# Side-chain requirements of a nanobody against a Cryobacterium thioredoxin family protein

A site made of a helix beside a β-strand poses a mixed chemical problem. On this thioredoxin family protein from Cryobacterium, the helix presents aliphatic side chains next to polar and charged ones, while the strand offers backbone groups. A binder must cover the hydrophobic surface without depriving the polar groups of partners.

Target sequence: MTTIELLYIAGCPNSVQALIRLQRAVDNTMHSNTVITSTLIDSAETAGQVLFAGSPTILVDGVDLFPSDGRTSDLACRIYVTPNGMAGAPTQEQIEAALAAHG

Starting nanobody: EVQLVESGGGVVQPGGSLRLSCAASGFTGLILSEYWYRQAAGIERELIASITEYGIINYADSVKGRFTISRDNSENTMYLQMNSLRAEDTGLYYCVKYEWRRITPRKGELVKHWGQGTLVTVSS

Computed backbone of the complex, before any changes:
Amino acid sequence: MTTIELLYIAGCPNSVQALIRLQRAVDNTMHSNTVITSTLIDSAETAGQVLFAGSPTILVDGVDLFPSDGRTSDLACRIYVTPNGMAGAPTQEQIEAALAAHG
Amino acid sequence: EVQLVESGGGVVQPGGSLRLSCAASGFTGLILSEYWYRQAAGIERELIASITEYGIINYADSVKGRFTISRDNSENTMYLQMNSLRAEDTGLYYCVKYEWRRITPRKGELVKHWGQGTLVTVSS
């Protein structure tokens, strides 16, 4: 059983797109029971209680799928480096590769 | 209770057309993505078409140019127009929808829903 959690804030516009990309990446790469949830981070206190690195953060079994040194209690949008430049969410292909390497 | 009901299947000759419908009811959350799958006897289920909430559409190579997915949001119904049908298109056609369902004010879960399928038979 693998648990995947998307952490987001209301002020960042990419959370729905990231969730769709995550759902598709999971369908393409994972064969076991997988639970996908999303969690709104709405305070600095809540952000400090989880492994949040900006919106969106994707956790697989509690571990950031895209490791960084940037854990934060600030309610901030996250920047991802993608093949098409800097973006507010990873590509589906990046999520697939990260999920395949998870382990 | 969420229900997906496919309809529009039937028997058609090669080169013919069918229009499949997927009527949805009982959703309380946001529908994020919608899919058509098919399954021929003895073969694994095949994803053939998809549409997202933002209207981005994808097709499998085997149906591209012949099949068209569409959605009528006012009737909460998804369609698959199938033209130039071939014998290899024979199978059971399923609609699948992902729902984002709120669990608490701050937390939601993705739930996958399957229809029961509608049979398409292409034979001379």

All structures and effects come from a predictive model and comparisons of its interfaces, not from experiment. Each variant is compared with the working design, the best up to that point.

In the starting model, CDR1 and CDR2 face the target helix, from Val16 to Asp27. CDR3 also reaches the helix, and its Arg106, Gly108 and Leu110 form backbone hydrogen bonds with target Leu40, Ser38 and Ile36, respectively.

## CDR3 along the target strand

L110T is expected to reduce affinity. Besides pairing with the strand, binder Leu110 lies against target Leu19, Gln23 and Ile36. The threonine variant cannot be placed reliably, so its contacts are unknown, but a short polar side chain plausibly suits this largely hydrophobic junction less well.

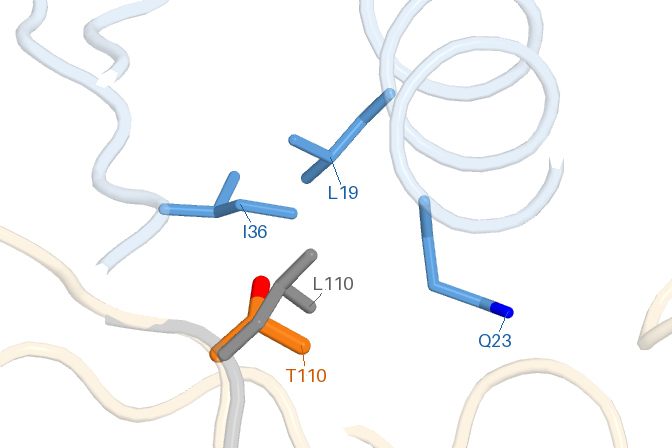
L110T overlaid on the earlier pose near target Leu19, Gln23 and Ile36, with the old side chain gray, the new one orange and target residues blue. Only one of the repeated predictions is pictured each time, with dashes for its possible hydrogen bonds; some don't hold up in repeat predictions, and the text doesn't count them.

With K107L, predicted affinity is much lower. Binder Lys107 rests on target Thr37, whereas the leucine variant has no trustworthy binding geometry. This stretch of strand may disfavor a purely hydrophobic neighbor, although the original contact hardly explains so large a loss.

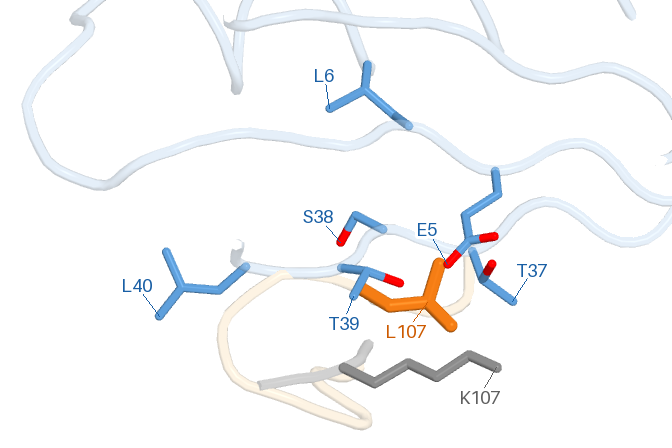
K107L overlaid on the earlier pose, beside target Thr37, Ser38 and Thr39.

## Side chains facing the helix

Y54F gives a better predicted binder and is carried forward. Binder Tyr54 contacts target Val16, while Phe54 extends this packing to Gln17 and Ile20. Removing the hydroxyl probably lets the ring settle more fully onto the nonpolar part of the helix.

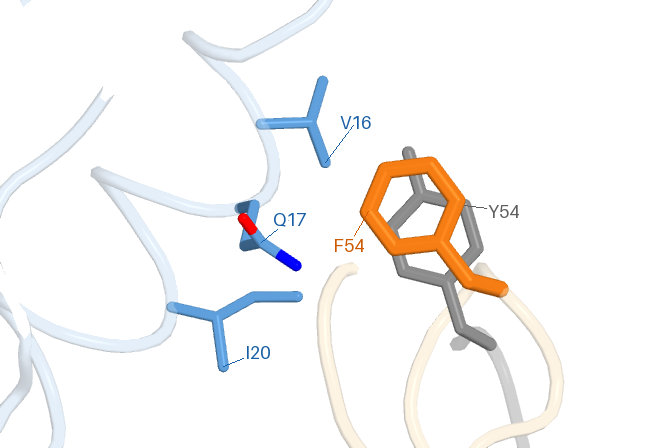
Y54F with target Val16, Gln17 and Ile20.

The predicted effect of Y35W is strongly negative. Binder Tyr35 hydrogen-bonds to target Gln23 and Arg24, and with tryptophan the model finds no dependable complex. The indole is bulkier and lacks the hydroxyl, so it presumably cannot reproduce those bonds.

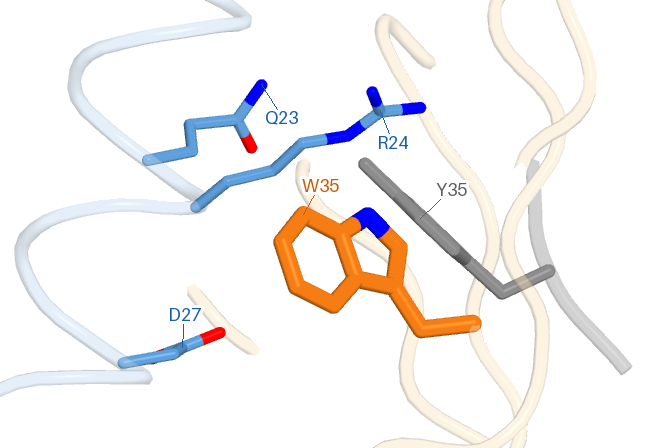
Y35W with target Gln23, Arg24 and Asp27.

W100L is expected to enhance affinity and joins the working design, now Y54F+W100L. Binder Trp100 lies against target Tyr8, Val16, Leu19 and Ser38 and hydrogen-bonds to Ser38, whereas Leu100 retains only the packing with Leu19. The gain therefore does not come from broader contact. A compact aliphatic group may simply fit more easily between helix and strand.

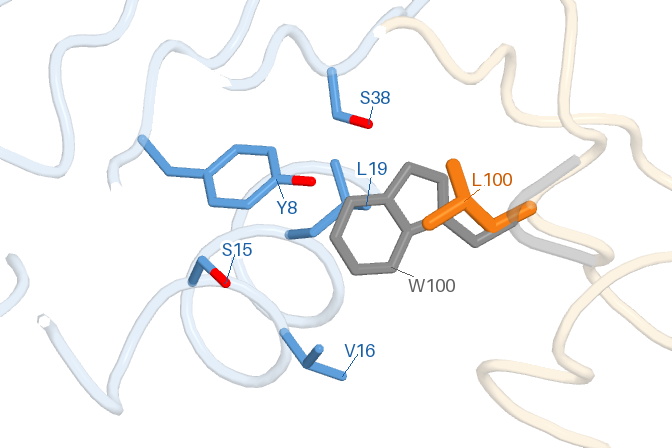
W100L with target Tyr8, Val16, Leu19 and Ser38.

Y35S is predicted to be very harmful. The short serine only grazes target Arg24, and the tyrosine's hydrogen bonds to Gln23 and Arg24 disappear. Binder Phe54 also loses target Gln17. A new hydrogen bond from binder Ser50 to target Arg24 and a salt bridge from binder Lys112 to target Asp27 fail to compensate. Together with Y35W, this suggests that the position needs a hydroxyl held at tyrosine's reach.

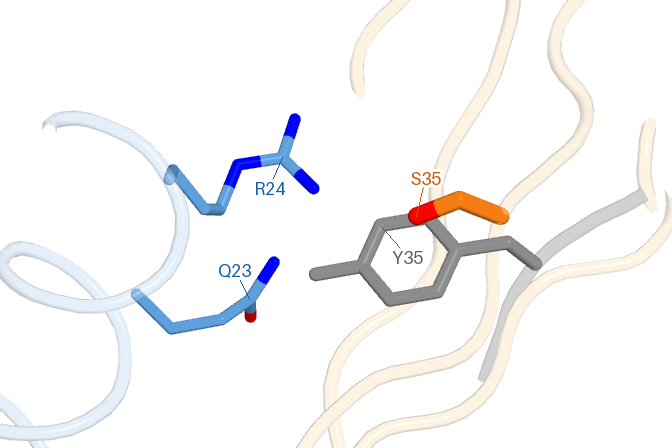
Y35S with target Gln23 and Arg24.

Predicted affinity is lower for S33G. Binder Ser33 hydrogen-bonds to target Gln23, while glycine makes no persistent contact. Binder Ser50 again gains a bond to target Arg24, but the missing hydroxyl, and perhaps a more flexible backbone, appear to matter more.

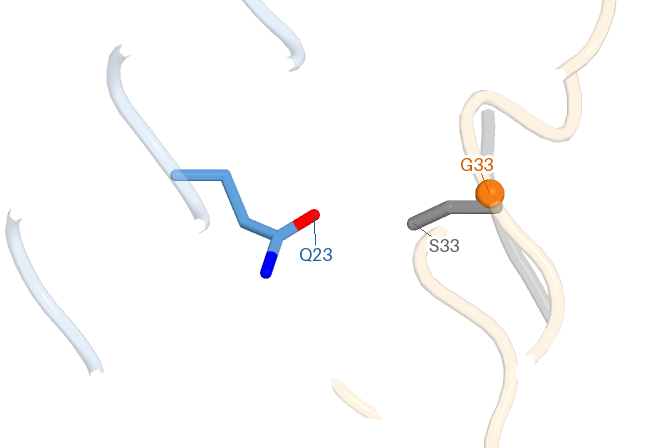
S33G with target Gln23.

## Charged residues of CDR3

K107T is a much poorer predicted binder. The lysine's packing against target Thr37 gives way to a complex too uncertain to interpret. Since threonine, like leucine, does badly at this position, hydrophobicity alone is an insufficient explanation. Both mutations remove length and positive charge, and either could contribute.

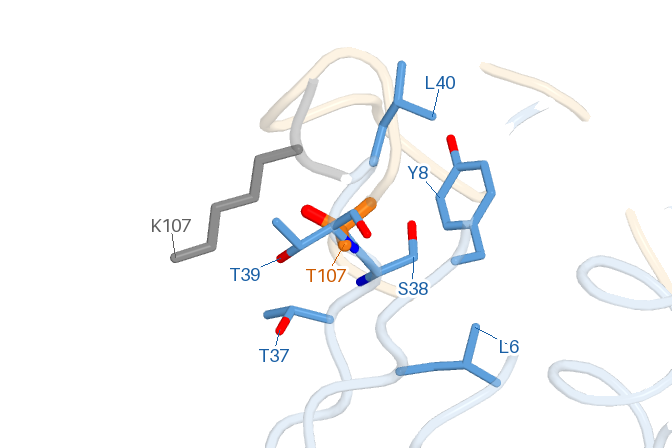
K107T overlaid on the earlier pose, beside target Thr37, Ser38 and Thr39.

K112N is expected to reduce affinity sharply. Neither lysine nor asparagine holds a stable target contact in this comparison. Elsewhere, binder Tyr35 gains packing with target Gln23, and binder Ser50 bonds to target Arg24. These contacts do not explain the loss.

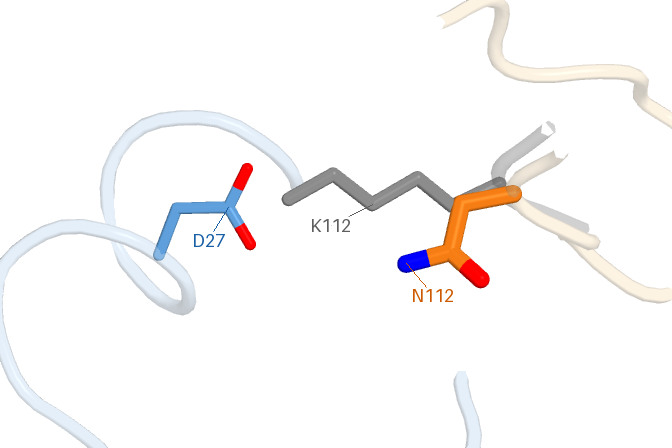
K112N with target Asp27.

For E109R, the predicted effect is large and negative. Binder Glu109 lies across target Val35 and Thr37, and the arginine variant has no reliable placement. No salt bridge to the target is lost, so one possibility is that the charge reversal unsettles a loop already rich in basic residues.

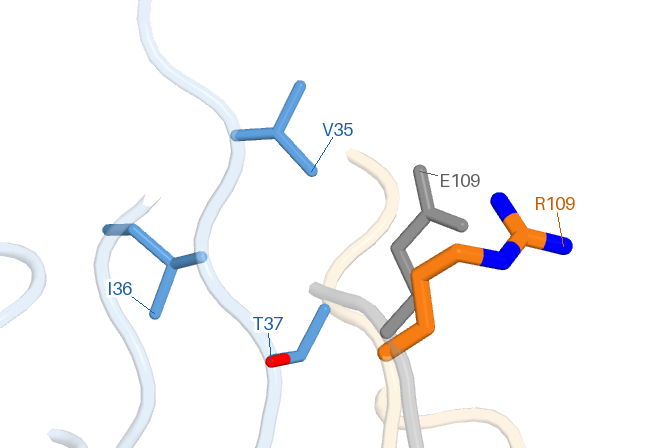
E109R overlaid on the earlier pose, beside target Val35, Ile36 and Thr37.

## The CDR2 rim

I56D is predicted to be helpful, and the working design becomes Y54F+I56D+W100L. Binder Ile56 has no lasting contact with the target, and Asp56 only brushes target Gln17. So faint a contact is an unlikely explanation. A carboxylate may instead suit the solvated edge of the interface better than a hydrophobic group does.

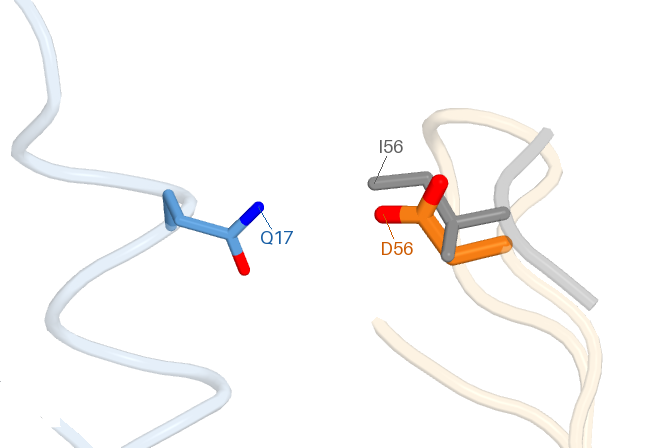
I56D with target Gln17.

## Side chains over the paired strands

K107H leaves predicted affinity essentially unchanged, and lysine is retained. Where binder Lys107 contacts target Thr37, histidine packs against and hydrogen-bonds to target Thr39, while binder Glu109 loses its own contact with Thr37. The new bond may offset these losses. However, leucine and threonine were examined without I56D, so the tolerance cannot be assigned to histidine alone.

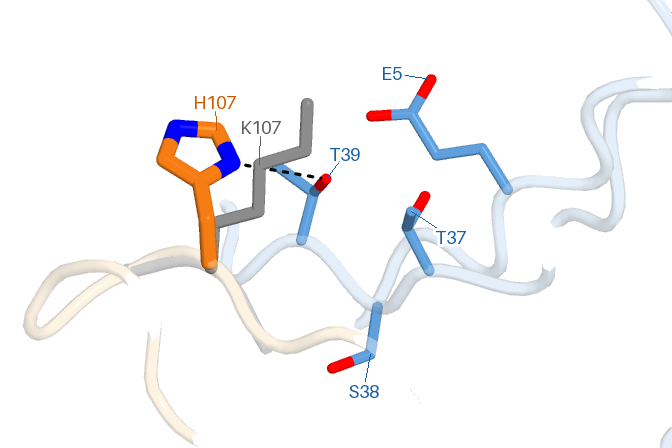
K107H with target Thr37, Ser38 and Thr39.

L110V is predicted to be harmless, though it is not adopted. Valine keeps the packing with target Leu19 and Ile36 and the backbone bond to Ile36. It gives up target Gln23, and binder Glu109 loses target Thr37. Because valine resembles threonine in shape, the contrast with L110T suggests that nonpolar character matters more than length, although the two backgrounds differ.

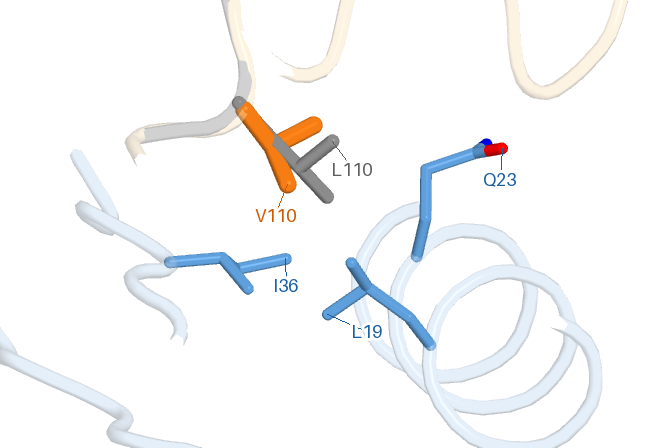
L110V with target Leu19, Gln23 and Ile36.

E109R, now made in the design containing I56D, has a neutral predicted effect and is not kept. Arginine covers target Val35 and Thr37 as glutamate does, so this packing does not require a particular charge. Only I56D separates this variant from the earlier, strongly unfavorable one. The added negative charge may balance the arginine, but the contacts do not establish a mechanism.

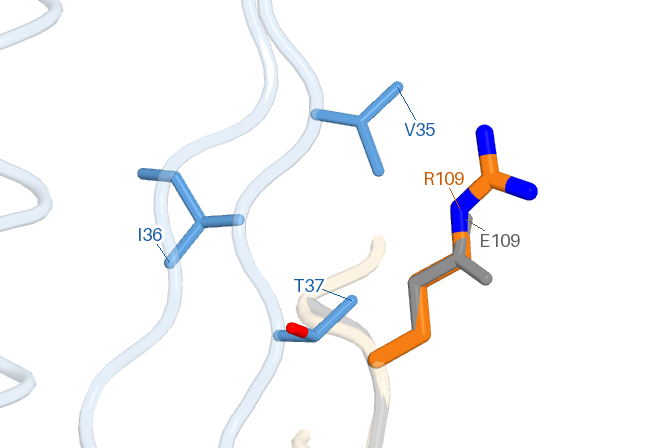
E109R with target Val35, Ile36 and Thr37.

## The helix and its flanks

Predicted affinity is lower with L100Y. Tyrosine keeps the contact with target Leu19 and restores the hydrogen bond to target Ser38 seen with tryptophan, but binder Leu30 loses target Val16. Both aromatic residues make this bond and both rank below leucine, which suggests that their bulk costs more than the bond returns.

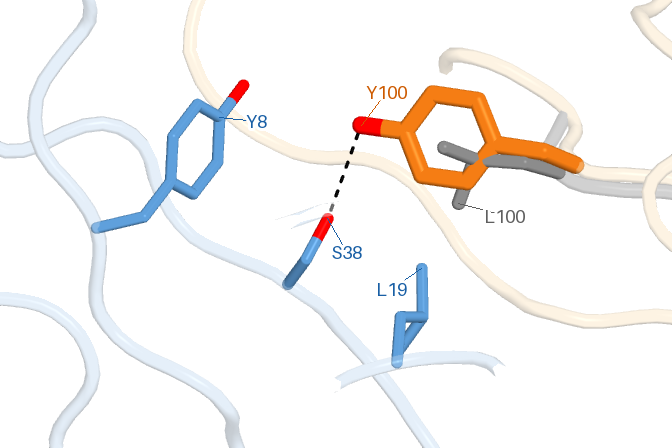
L100Y with target Tyr8, Leu19 and Ser38.

N58D is expected to make little difference to affinity, so asparagine stays. Binder Asn58 has only a glancing contact with target Arg24, and aspartate forms no stable contact despite its complementary charge. Binder Arg106 also loses its packing against target Asp42. An acid placed near an arginine does not guarantee a salt bridge.

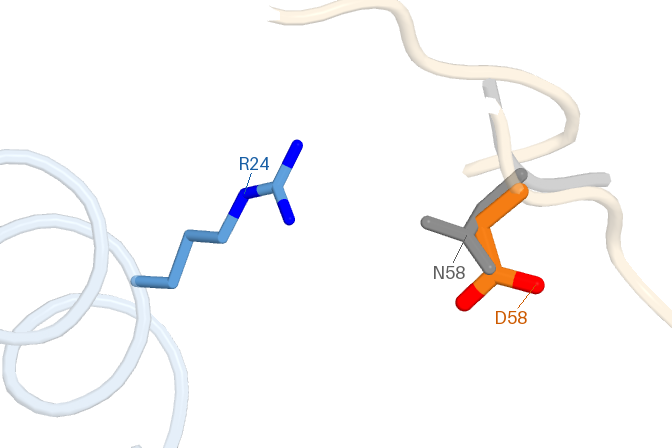
N58D with target Arg24.

Y98H yields a poorer predicted binder. Histidine preserves the packing against target Gln23 but loses the tyrosine's hydrogen bond to target Asp27, probably because it is shorter. Binder Lys112 forms a salt bridge with that aspartate instead, which appears to be an inadequate substitute.

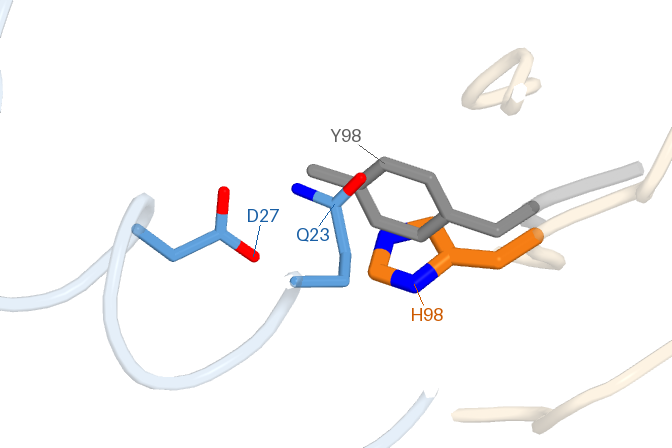
Y98H with target Gln23 and Asp27.

## The interface as a whole

The best design of the series is Y54F+I56D+W100L. Its predicted affinity is much higher than that of the start, and its interface is modelled with confidence.

Final sequence: EVQLVESGGGVVQPGGSLRLSCAASGFTGLILSEYWYRQAAGIERELIASITEFGDINYADSVKGRFTISRDNSENTMYLQMNSLRAEDTGLYYCVKYELRRITPRKGELVKHWGQGTLVTVSS

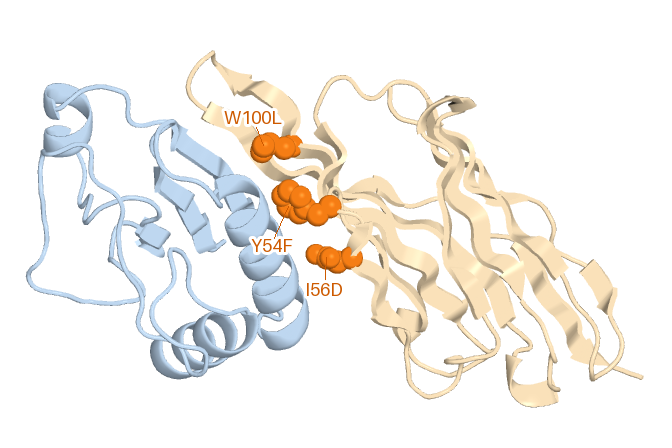
The final complex, with the target pale blue, the binder pale orange and the side chains changed by Y54F+I56D+W100L as orange spheres.

On the nonpolar part of the target helix, formed by Val16, Leu19 and Ile20, the predictions favor well-fitted hydrophobic groups. Binder Leu30, Leu32 and Thr52 contribute packing, phenylalanine is preferred to tyrosine at 54, and leucine is preferred to either aromatic tried at 100. Position 110 accepts leucine or valine.

For target Gln23, Arg24 and Asp27, the predictions favor hydroxyls at suitable distances, supplied by binder Ser33, Tyr35 and Tyr98 and joined in the final model by Ser50. The target strand is held by the backbones of binder Arg106, Gly108 and Leu110, with Arg106 also forming a salt bridge to target Asp42. At the binder's periphery, Asp56 and Lys112 are favored despite little direct contact.

The predictions argue against removing or repositioning the hydroxyls at binder positions 33, 35 and 98, and against aromatic bulk at 100, leucine or threonine at 107, threonine at 110 and asparagine at 112. Arginine at 109 is tolerated only alongside Asp56, so each preference is best trusted in the background in which it was computed.